Engineer: The target is a NUDIX hydrolase from Trueperaceae.

Target sequence: MSDEILFEGRVIRVAKRSGRWEVVFHAPAVCVLALRGERGREEVLLVEQLRPAVGQVTWELPAGLVDPGETPAAAARRELAEEVGLAGTLTQLAEVYSSPGFTDEKVTLFMATDLHTVARAGGDEGEEVAFAWRPLRETWARVAAGEVASSAPTLLGLTYALGRAGALAEPS

Starting nanobody: EVQLVESGGGLVQAGESLRLSCAASGSDRGFLLMGWYRQPPGKQREGVAAISLKGRELYAESVKGRFAISKANAKNTVYLQMNSLRPEDTAVYYCKVSRDFEEYWGQGTQVTVSS

Predicted structure:
Amino acid sequence: MSDEILFEGRVIRVAKRSGRWEVVFHAPAVCVLALRGERGREEVLLVEQLRPAVGQVTWELPAGLVDPGETPAAAARRELAEEVGLAGTLTQLAEVYSSPGFTDEKVTLFMATDLHTVARAGGDEGEEVAFAWRPLRETWARVAAGEVASSAPTLLGLTYALGRAGALAEPS
Amino acid sequence: EVQLVESGGGLVQAGESLRLSCAASGSDRGFLLMGWYRQPPGKQREGVAAISLKGRELYAESVKGRFAISKANAKNTVYLQMNSLRPEDTAVYYCKVSRDFEEYWGQGTQVTVSS
């Protein structure tokens, strides 16, 4: 396979692969499902932010890029601490391509449990984001119904959380 | 409790300008996003322009270079300067603001551009 580079930007590179396919190269990313609260009243940590690529405010799980030489687990820990001020036990839930029809971007989803507060290092400058704990079931329902703009990794993580809470919460 | 008051719509000829404004009352805090949407006759509502809390501007391709969004933070007011208007800009224009995982919409103001 041969790649002809069509565009090289700060964040992405675009190539024509084998004279046929348009491919976008993008750094790997992580996404963190932080969950708290009692069975049936679980809350998930969400980000409300403007996404220029879609021109909308979205509700998403906290996310960030994996820096060069950094593992996905280290990136997830760093994003949780720096952006949110939390630390906890990370469990990898999934590793998926975000949109393999045109990009190699890989997203690793982590669950964060046993959470505690740490000193917040500060947010990224130039980004406008708000964080809040939101009811898990209501959030999933609104995202799944398309009532709010979101991302595939977010819906995946919310669905994992809903299924896990149900499985963990079933006495018998 | 957030209420939006829109003004500035009307009838103009192609090539002329209009300035829309939208004042948000019931809040002393800023909004994550303030912006304008429009619904052309017989079509779905579409985004026109938006401005973030820190002043980043977003525009639909069809209006870039002709429309300019701005805001006055002290008044919680967003403006849309619409220059070089065309008949296809005819629509009901809606103000929208977002904060705290909530969205608020204005009632809409008619803009009609005659040839």
């Amino acid at each position: 396979m041969s790649d002809e580079i069509l565009f090289e930007g700060r964040v992405i590179r675009v190539a024509k692969r084998s004279g046929r396919w348009e491919v976008v190269f993008h750094a790997p990313a992580v996404c963190v499902l932080a969950l708290r609260g009692e069975r049936g009243r679980e809350e998930v940590l969400l980000v409300e932010q403007l996404r220029p690529a879609v021109g909308q405010v979205t509700w998403e799980l906290p996310a960030g890029l994996v820096d060069p030489g950094e593992t996905p687990a280290a990136a997830a820990r760093r994003e949780l601490a720096e952006e949110v001020g939390l630390a906890g036990t990370l469990t990898q839930l999934a590793e998926v391509y975000s949109s393999p029809g045109f990009t190699d971007e890989k997203v690793t989803l982590f669950m964060a449990t046993d959470l505690h507060t740490v000193a917040r290092a500060g947010g990224d400058e130039g980004e406008e984001v708000a964080f809040a704990w939101r009811p898990l079931r209501e959030t999933w329902a609104r995202v799944a119904a398309g009532e709010v703009a979101s991302s595939a990794p977010t819906l995946l993580g919310l669905t994992y959380a809903l299924g896990r809470a149900g499985a963990l919460a079933e006495p018998s | 409790e957030v209420q939006l008051v829109e003004s500035g719509g009307g009838l103009v000829q192609a090539g002329e300008s209009l300035r829309l404004s939208c004042a948000a009352s019931g809040s002393d805090r800023g909004f994550l996003l303030m912006g304008w949407y429009r619904q052309p006759p017989g079509k779905q509502r579409e985004g026109v322009a938006a401005i973030s809390l820190k002043g980043r501007e977003l525009y639909a391709e069809s209006v870039k270079g002709r429309f300019a969004i701005s805001k006055a933070n002290a008044k919680n007011t967003v403006y849309l300067q619409m220059n070089s208007l065309r008949p296809e800009d005819t629509a009901v224009y809606y103000c929208k603001v977002s904060r705290d995982f909530e969205e608020y919409w204005g009632q809409g103001t008619q803009v009609t551009v005659s040839s």

All structures and binding outcomes here come from computation, not measurement.

The first mutant is L58→T, numbering sequentially along each chain. In the binder's CDR2, L58 rests against the target's L50 and P52. What happens?

Analyst: The modelled interaction gets weaker, so the starting design remains the incumbent. The mutant has no reliable placement on the target. Threonine is probably too short and polar to cover that hydrophobic patch.

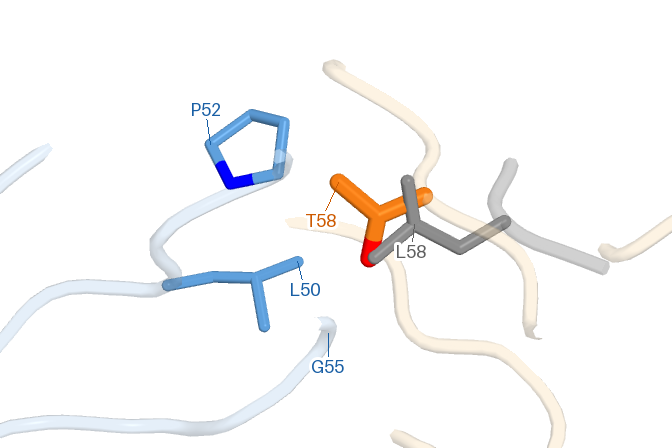
L58→T near target residues L50, P52 and G55, with the old side chain gray, the new one orange and the target's residues blue. In every panel, a dashed line is a polar contact in that particular model; the discussion ignores those that don't recur across predictions.

Engineer: What about K54→R + R56→G in CDR2? K54 lies against the target's E128 and shares a backbone hydrogen bond with it, while R56 hydrogen-bonds to the target backbone at G126.

Analyst: Predicted binding is about the same, and neither edit is kept. R54 preserves the lysine's contacts, G56 makes no lasting contact, and the binder's L58 picks up the target's G55. The bond to G126 seems dispensable, though the two edits could offset each other.

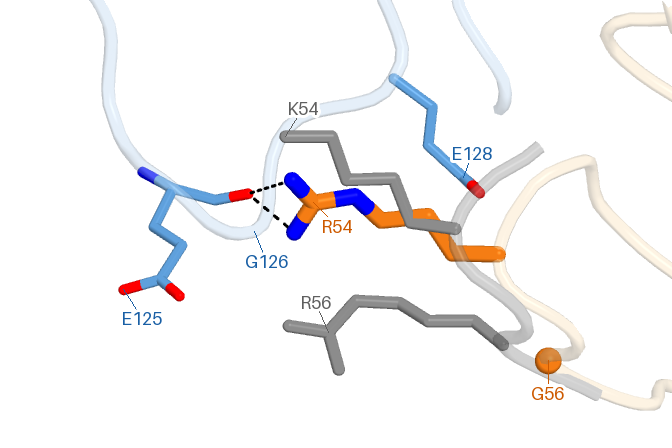
K54→R + R56→G beside target residues E125, G126 and E128.

Engineer: And R56→M alone, replacing that same partner of the target's G126?

Analyst: This is expected to be a stronger binder, and it becomes the incumbent. M56 settles onto the target's L50 and P52, while the binder's L58 leaves them for the target's G55. A flexible, nonpolar chain on this patch is probably worth more than the arginine's hydrogen bond.

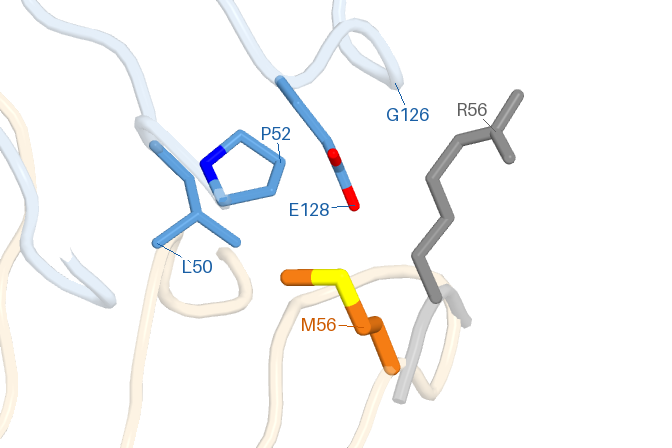
R56→M with target residues L50, P52, G126 and E128.

Engineer: L53 in CDR2 touches the target's E128. How does L53→E fare?

Analyst: The modelled interaction is essentially unchanged, so leucine stays. E53 puts a negative charge close to that of E128, which would ordinarily be unfavorable. The contacts don't explain why no penalty appears.

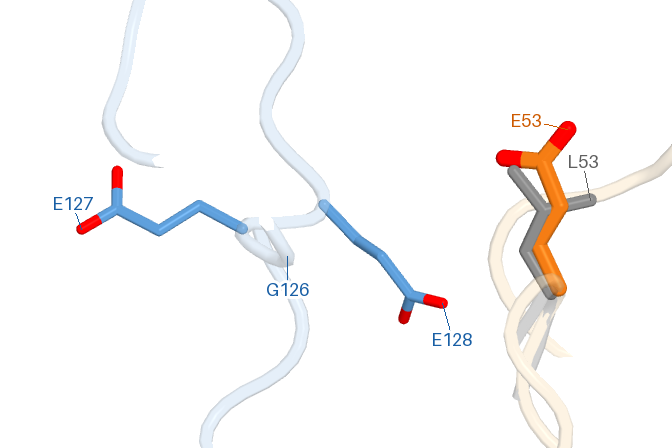
L53→E alongside target residues G126, E127 and E128.

Engineer: In CDR3, S98 sits against the target's V57. What does S98→T do?

Analyst: It strengthens the modelled interaction and joins M56 in the incumbent. T98 meets the same valine. Its extra methyl group may fit that nonpolar neighbor better or steady the binder's loop, but no new partner accounts for the gain.

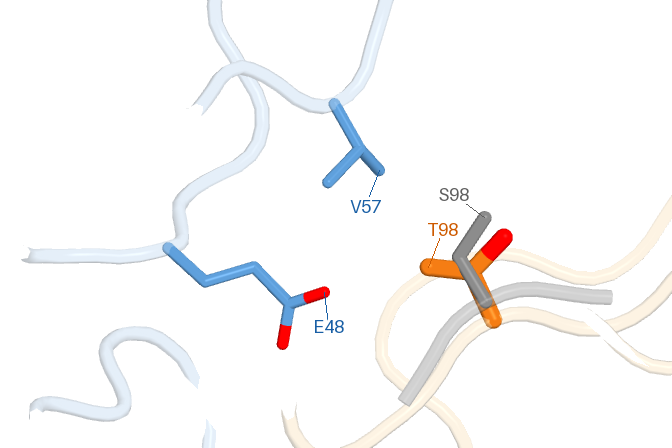
S98→T near target residues E48 and V57.

Engineer: Take L32→M + D100→Y. L32 in CDR1 contacts the target's E48, Q49, V57 and E128, and D100 in CDR3 has a backbone hydrogen bond with E48.

Analyst: That mutant is expected to be a weaker binder and is set aside. M32 keeps the leucine's partners and adds the target's V129, while Y100 retains the backbone bond. These contacts don't explain the loss, and neither edit can be singled out.

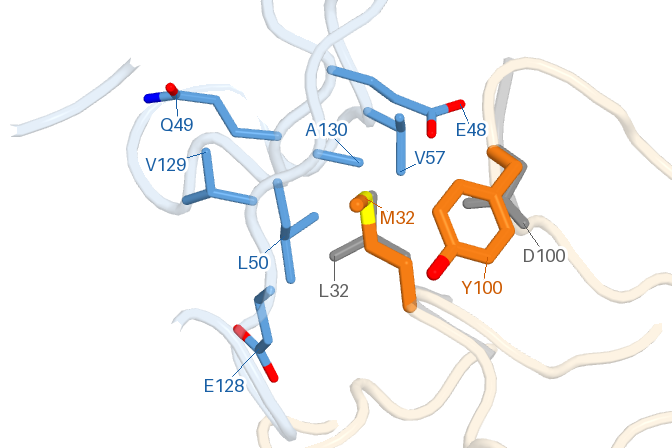
L32→M + D100→Y among target residues including E48, Q49, V57, E128 and V129.

Engineer: How about L33→V + L53→F? L33 in CDR1 leans on the target's L50 and V57, and in this comparison L53 lies against the target's E127.

Analyst: The modelled interaction gets much stronger, and both edits enter the incumbent. V33 keeps the same partners. F53 stays against E127 and forms a backbone hydrogen bond with the target's E128. Elsewhere, the binder's L58 regains the target's L50 and P52, its L32 trades the target's V57 for V129, and its D100 loses the bond to E48. A smaller side chain at 33 and an aromatic ring at 53 may together let the loops seat better, but the credit belongs to the pair.

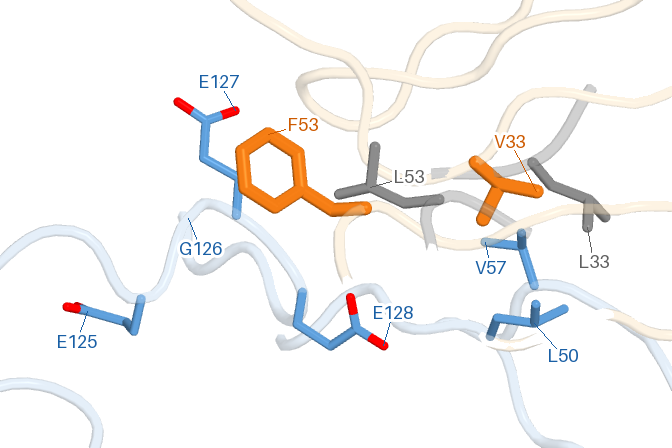
L33→V + L53→F with target residues including L50, V57, E127 and E128.

Engineer: G30 in CDR1 has no persistent contact with the target. What comes of G30→E?

Analyst: Expected binding stays level, and the incumbent keeps its glycine. The glutamate finds no steady partner either, so this position probably lies outside the interface.

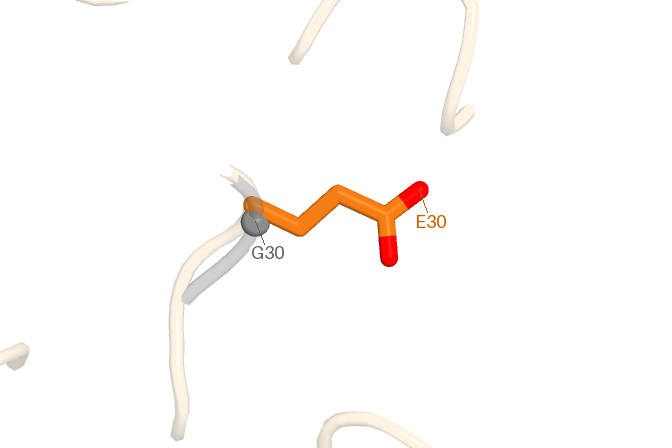
G30→E, with no target residue near enough to be drawn.

Engineer: Now F101→W. In CDR3, F101 nestles among the target's L46, V47, E48, W59, A130, F131, A132 and R134, with a backbone hydrogen bond to E48.

Analyst: A much weaker binder is expected, so F101 stays. Tryptophan keeps the backbone bond and all those neighbors except A130. Its larger ring system probably fits this largely nonpolar site poorly, even though it touches nearly the same residues.

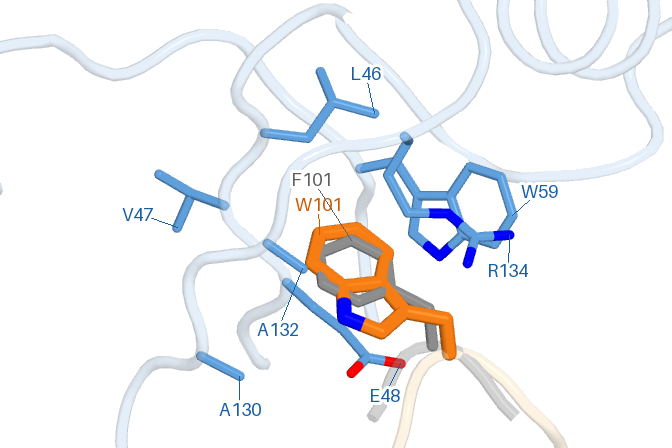
F101→W amid target residues L46, V47, E48, W59, A130, A132 and R134.

Engineer: And F101→V, replacing the same ring beside the target's L46 and W59?

Analyst: Here the modelled interaction weakens sharply, and the edit is dropped. No dependable bound arrangement emerges. Valine is hydrophobic, but likely too short to span the surface that phenylalanine covers across the target's strands.

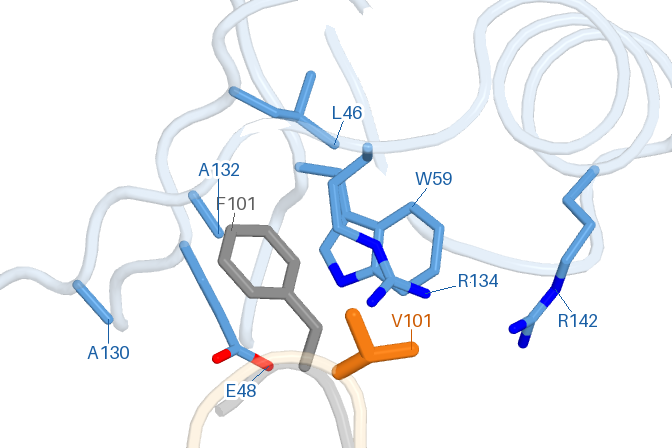
F101→V laid onto the earlier design's pose, near target residues including L46, E48, W59, A132 and R134.

Engineer: What of K54→Q + T98→S? K54 has its contact and backbone bond with the target's E128, while T98 now only grazes the target's E48 and V57.

Analyst: The mutant is expected to bind far more weakly, and the incumbent stands. Q54 still touches E128 but loses the bond, and S98 brushes the same residues as before. The binder's L32 also lets go of the target's E128 and V129, and its F53 of E127. Removing a positive charge beside this acidic loop may loosen it from the binder, and undoing the earlier threonine gain may add to the cost. Their shares can't be separated.

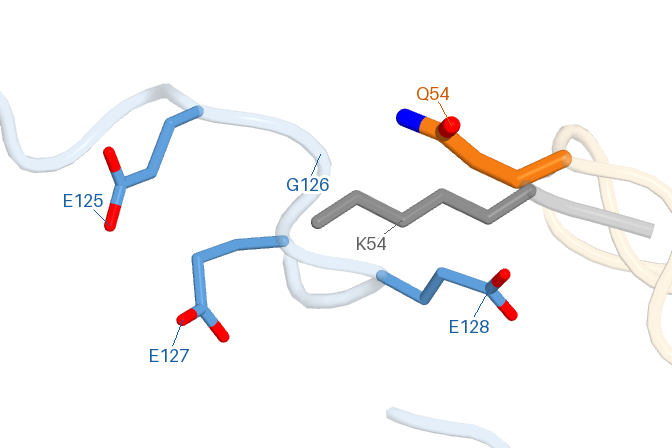
K54→Q beside target residues E125, G126, E127 and E128.

Engineer: Consider L32→G + M56→L. L32 currently touches the target's E48, E128 and V129, and M56 covers the target's L50 and P52.

Analyst: The modelled interaction gets weaker, so neither is carried forward. L56 holds the same patch, but G32 only skims E48 and V129, and the binder shifts. Its R29 gains a hydrogen bond to the E128 backbone, and its V33 leaves L50 for E48, making a backbone bond there. Its S52 and F53 both lose their bonds to E128. Losing the leucine's bulk plausibly drives the rearrangement, although the edit at 56 may contribute.

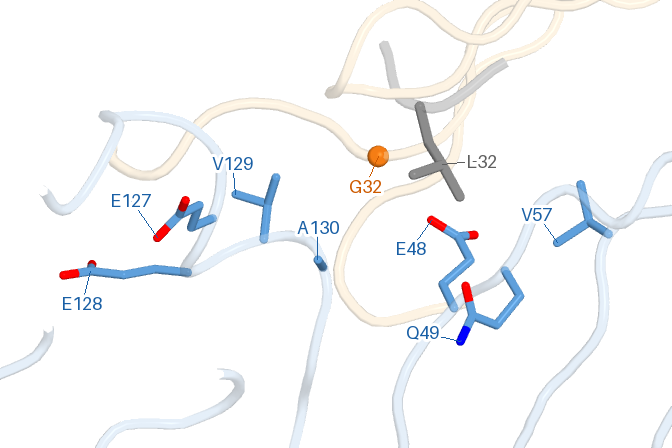
L32→G near target residues including E48, E128 and V129.

Engineer: What happens with F101→M, where the ring contacts the target's strands around L46, W59 and A132?

Analyst: Much weaker binding is predicted, and phenylalanine is retained. The mutant can't be placed on the target with confidence. Methionine is nonpolar but flexible and lacks a flat face. Together with tryptophan and valine, it suggests that this site selects for phenylalanine's size and shape.

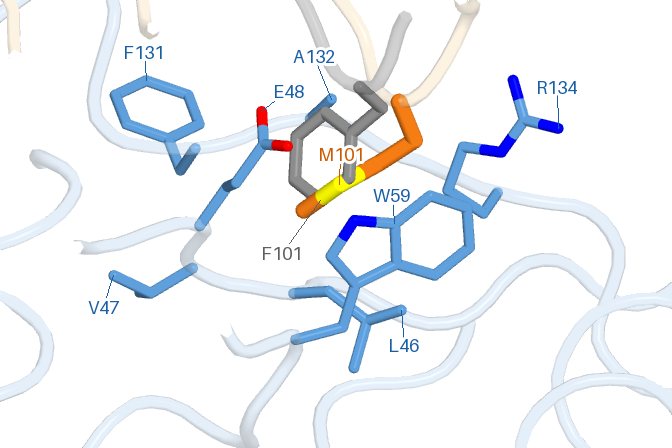
F101→M among target residues L46, V47, E48, W59, F131, A132 and R134.

Engineer: And L32→I, exchanging the leucine against the target's E48, E128 and V129 for its isomer?

Analyst: The modelled interaction becomes far weaker, leaving the incumbent in place. I32 keeps E48 and E128 but touches the target's E127 instead of V129. Branching nearer the backbone may spoil the fit, though so modest a change in contacts doesn't fully explain so large a loss.

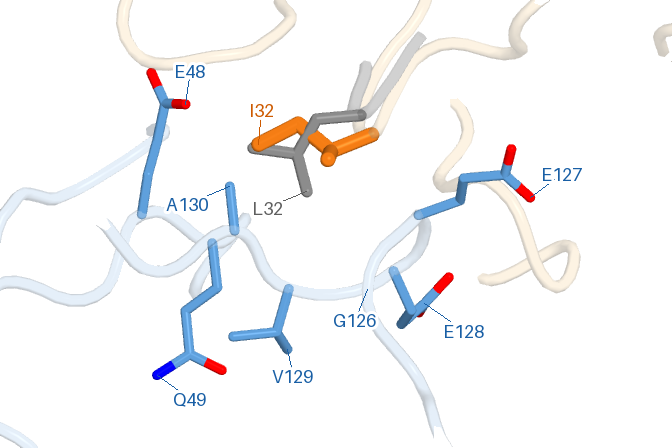
L32→I with target residues including E48, E127, E128 and V129.

Engineer: S52 in CDR2 hydrogen-bonds to the target's E128. How does S52→K turn out?

Analyst: It is expected to be a much weaker binder and isn't kept. There is no trustworthy pose to read contacts from. Although lysine's charge complements glutamate, its long chain probably cannot fit where the small serine makes its bond.

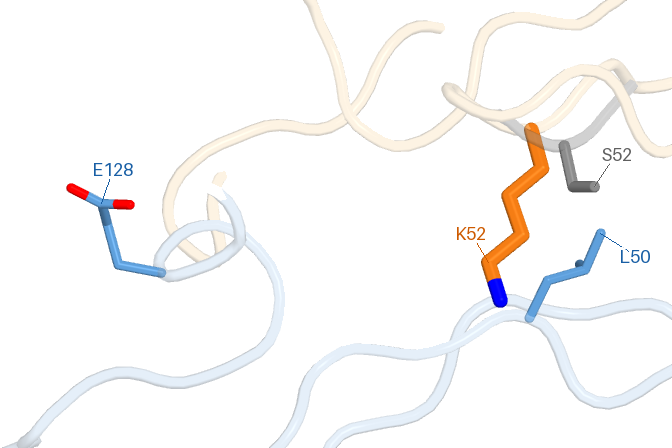
S52→K near target residues L50 and E128.

Engineer: Which design comes out best overall?

Analyst: The incumbent carrying L33→V + L53→F + R56→M + S98→T. It is expected to be a much stronger binder than the starting nanobody, and its interface is predicted with confidence.

Final sequence: EVQLVESGGGLVQAGESLRLSCAASGSDRGFLVMGWYRQPPGKQREGVAAISFKGMELYAESVKGRFAISKANAKNTVYLQMNSLRPEDTAVYYCKVTRDFEEYWGQGTQVTVSS

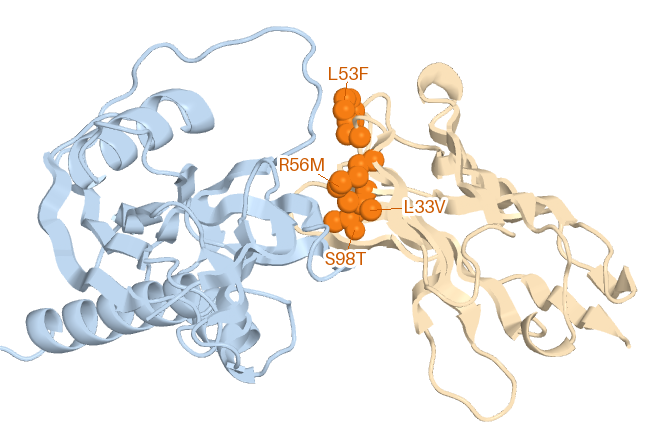
The whole final complex, with the target pale blue, the binder pale orange and the side chains that differ from the start as orange spheres.

Engineer: So what does this target want from a binder?

Analyst: The predictions favor phenylalanine at binder position 101, set against the target's strands around L46, W59 and A132 and backbone-bonded to E48. Over the target's L50, P52 and V57 they favor nonpolar side chains, supplied by the binder's V33, M56 and L58, with threonine preferred to serine at 98. Along the target's loop from E127 to V129, they favor a binder with leucine at 32, a small hydrogen-bonding serine at 52, phenylalanine at 53 in combination with V33, and probably a positive residue at 54.

They disfavor larger, smaller or more flexible replacements for the binder's F101, isoleucine at 32, lysine at 52 and threonine at 58. Methionine and glycine at 32 also appear in mutants with weaker predicted binding, though each comes with another edit. Across these sites, shape seems to matter as much as matching charge or hydrophobicity.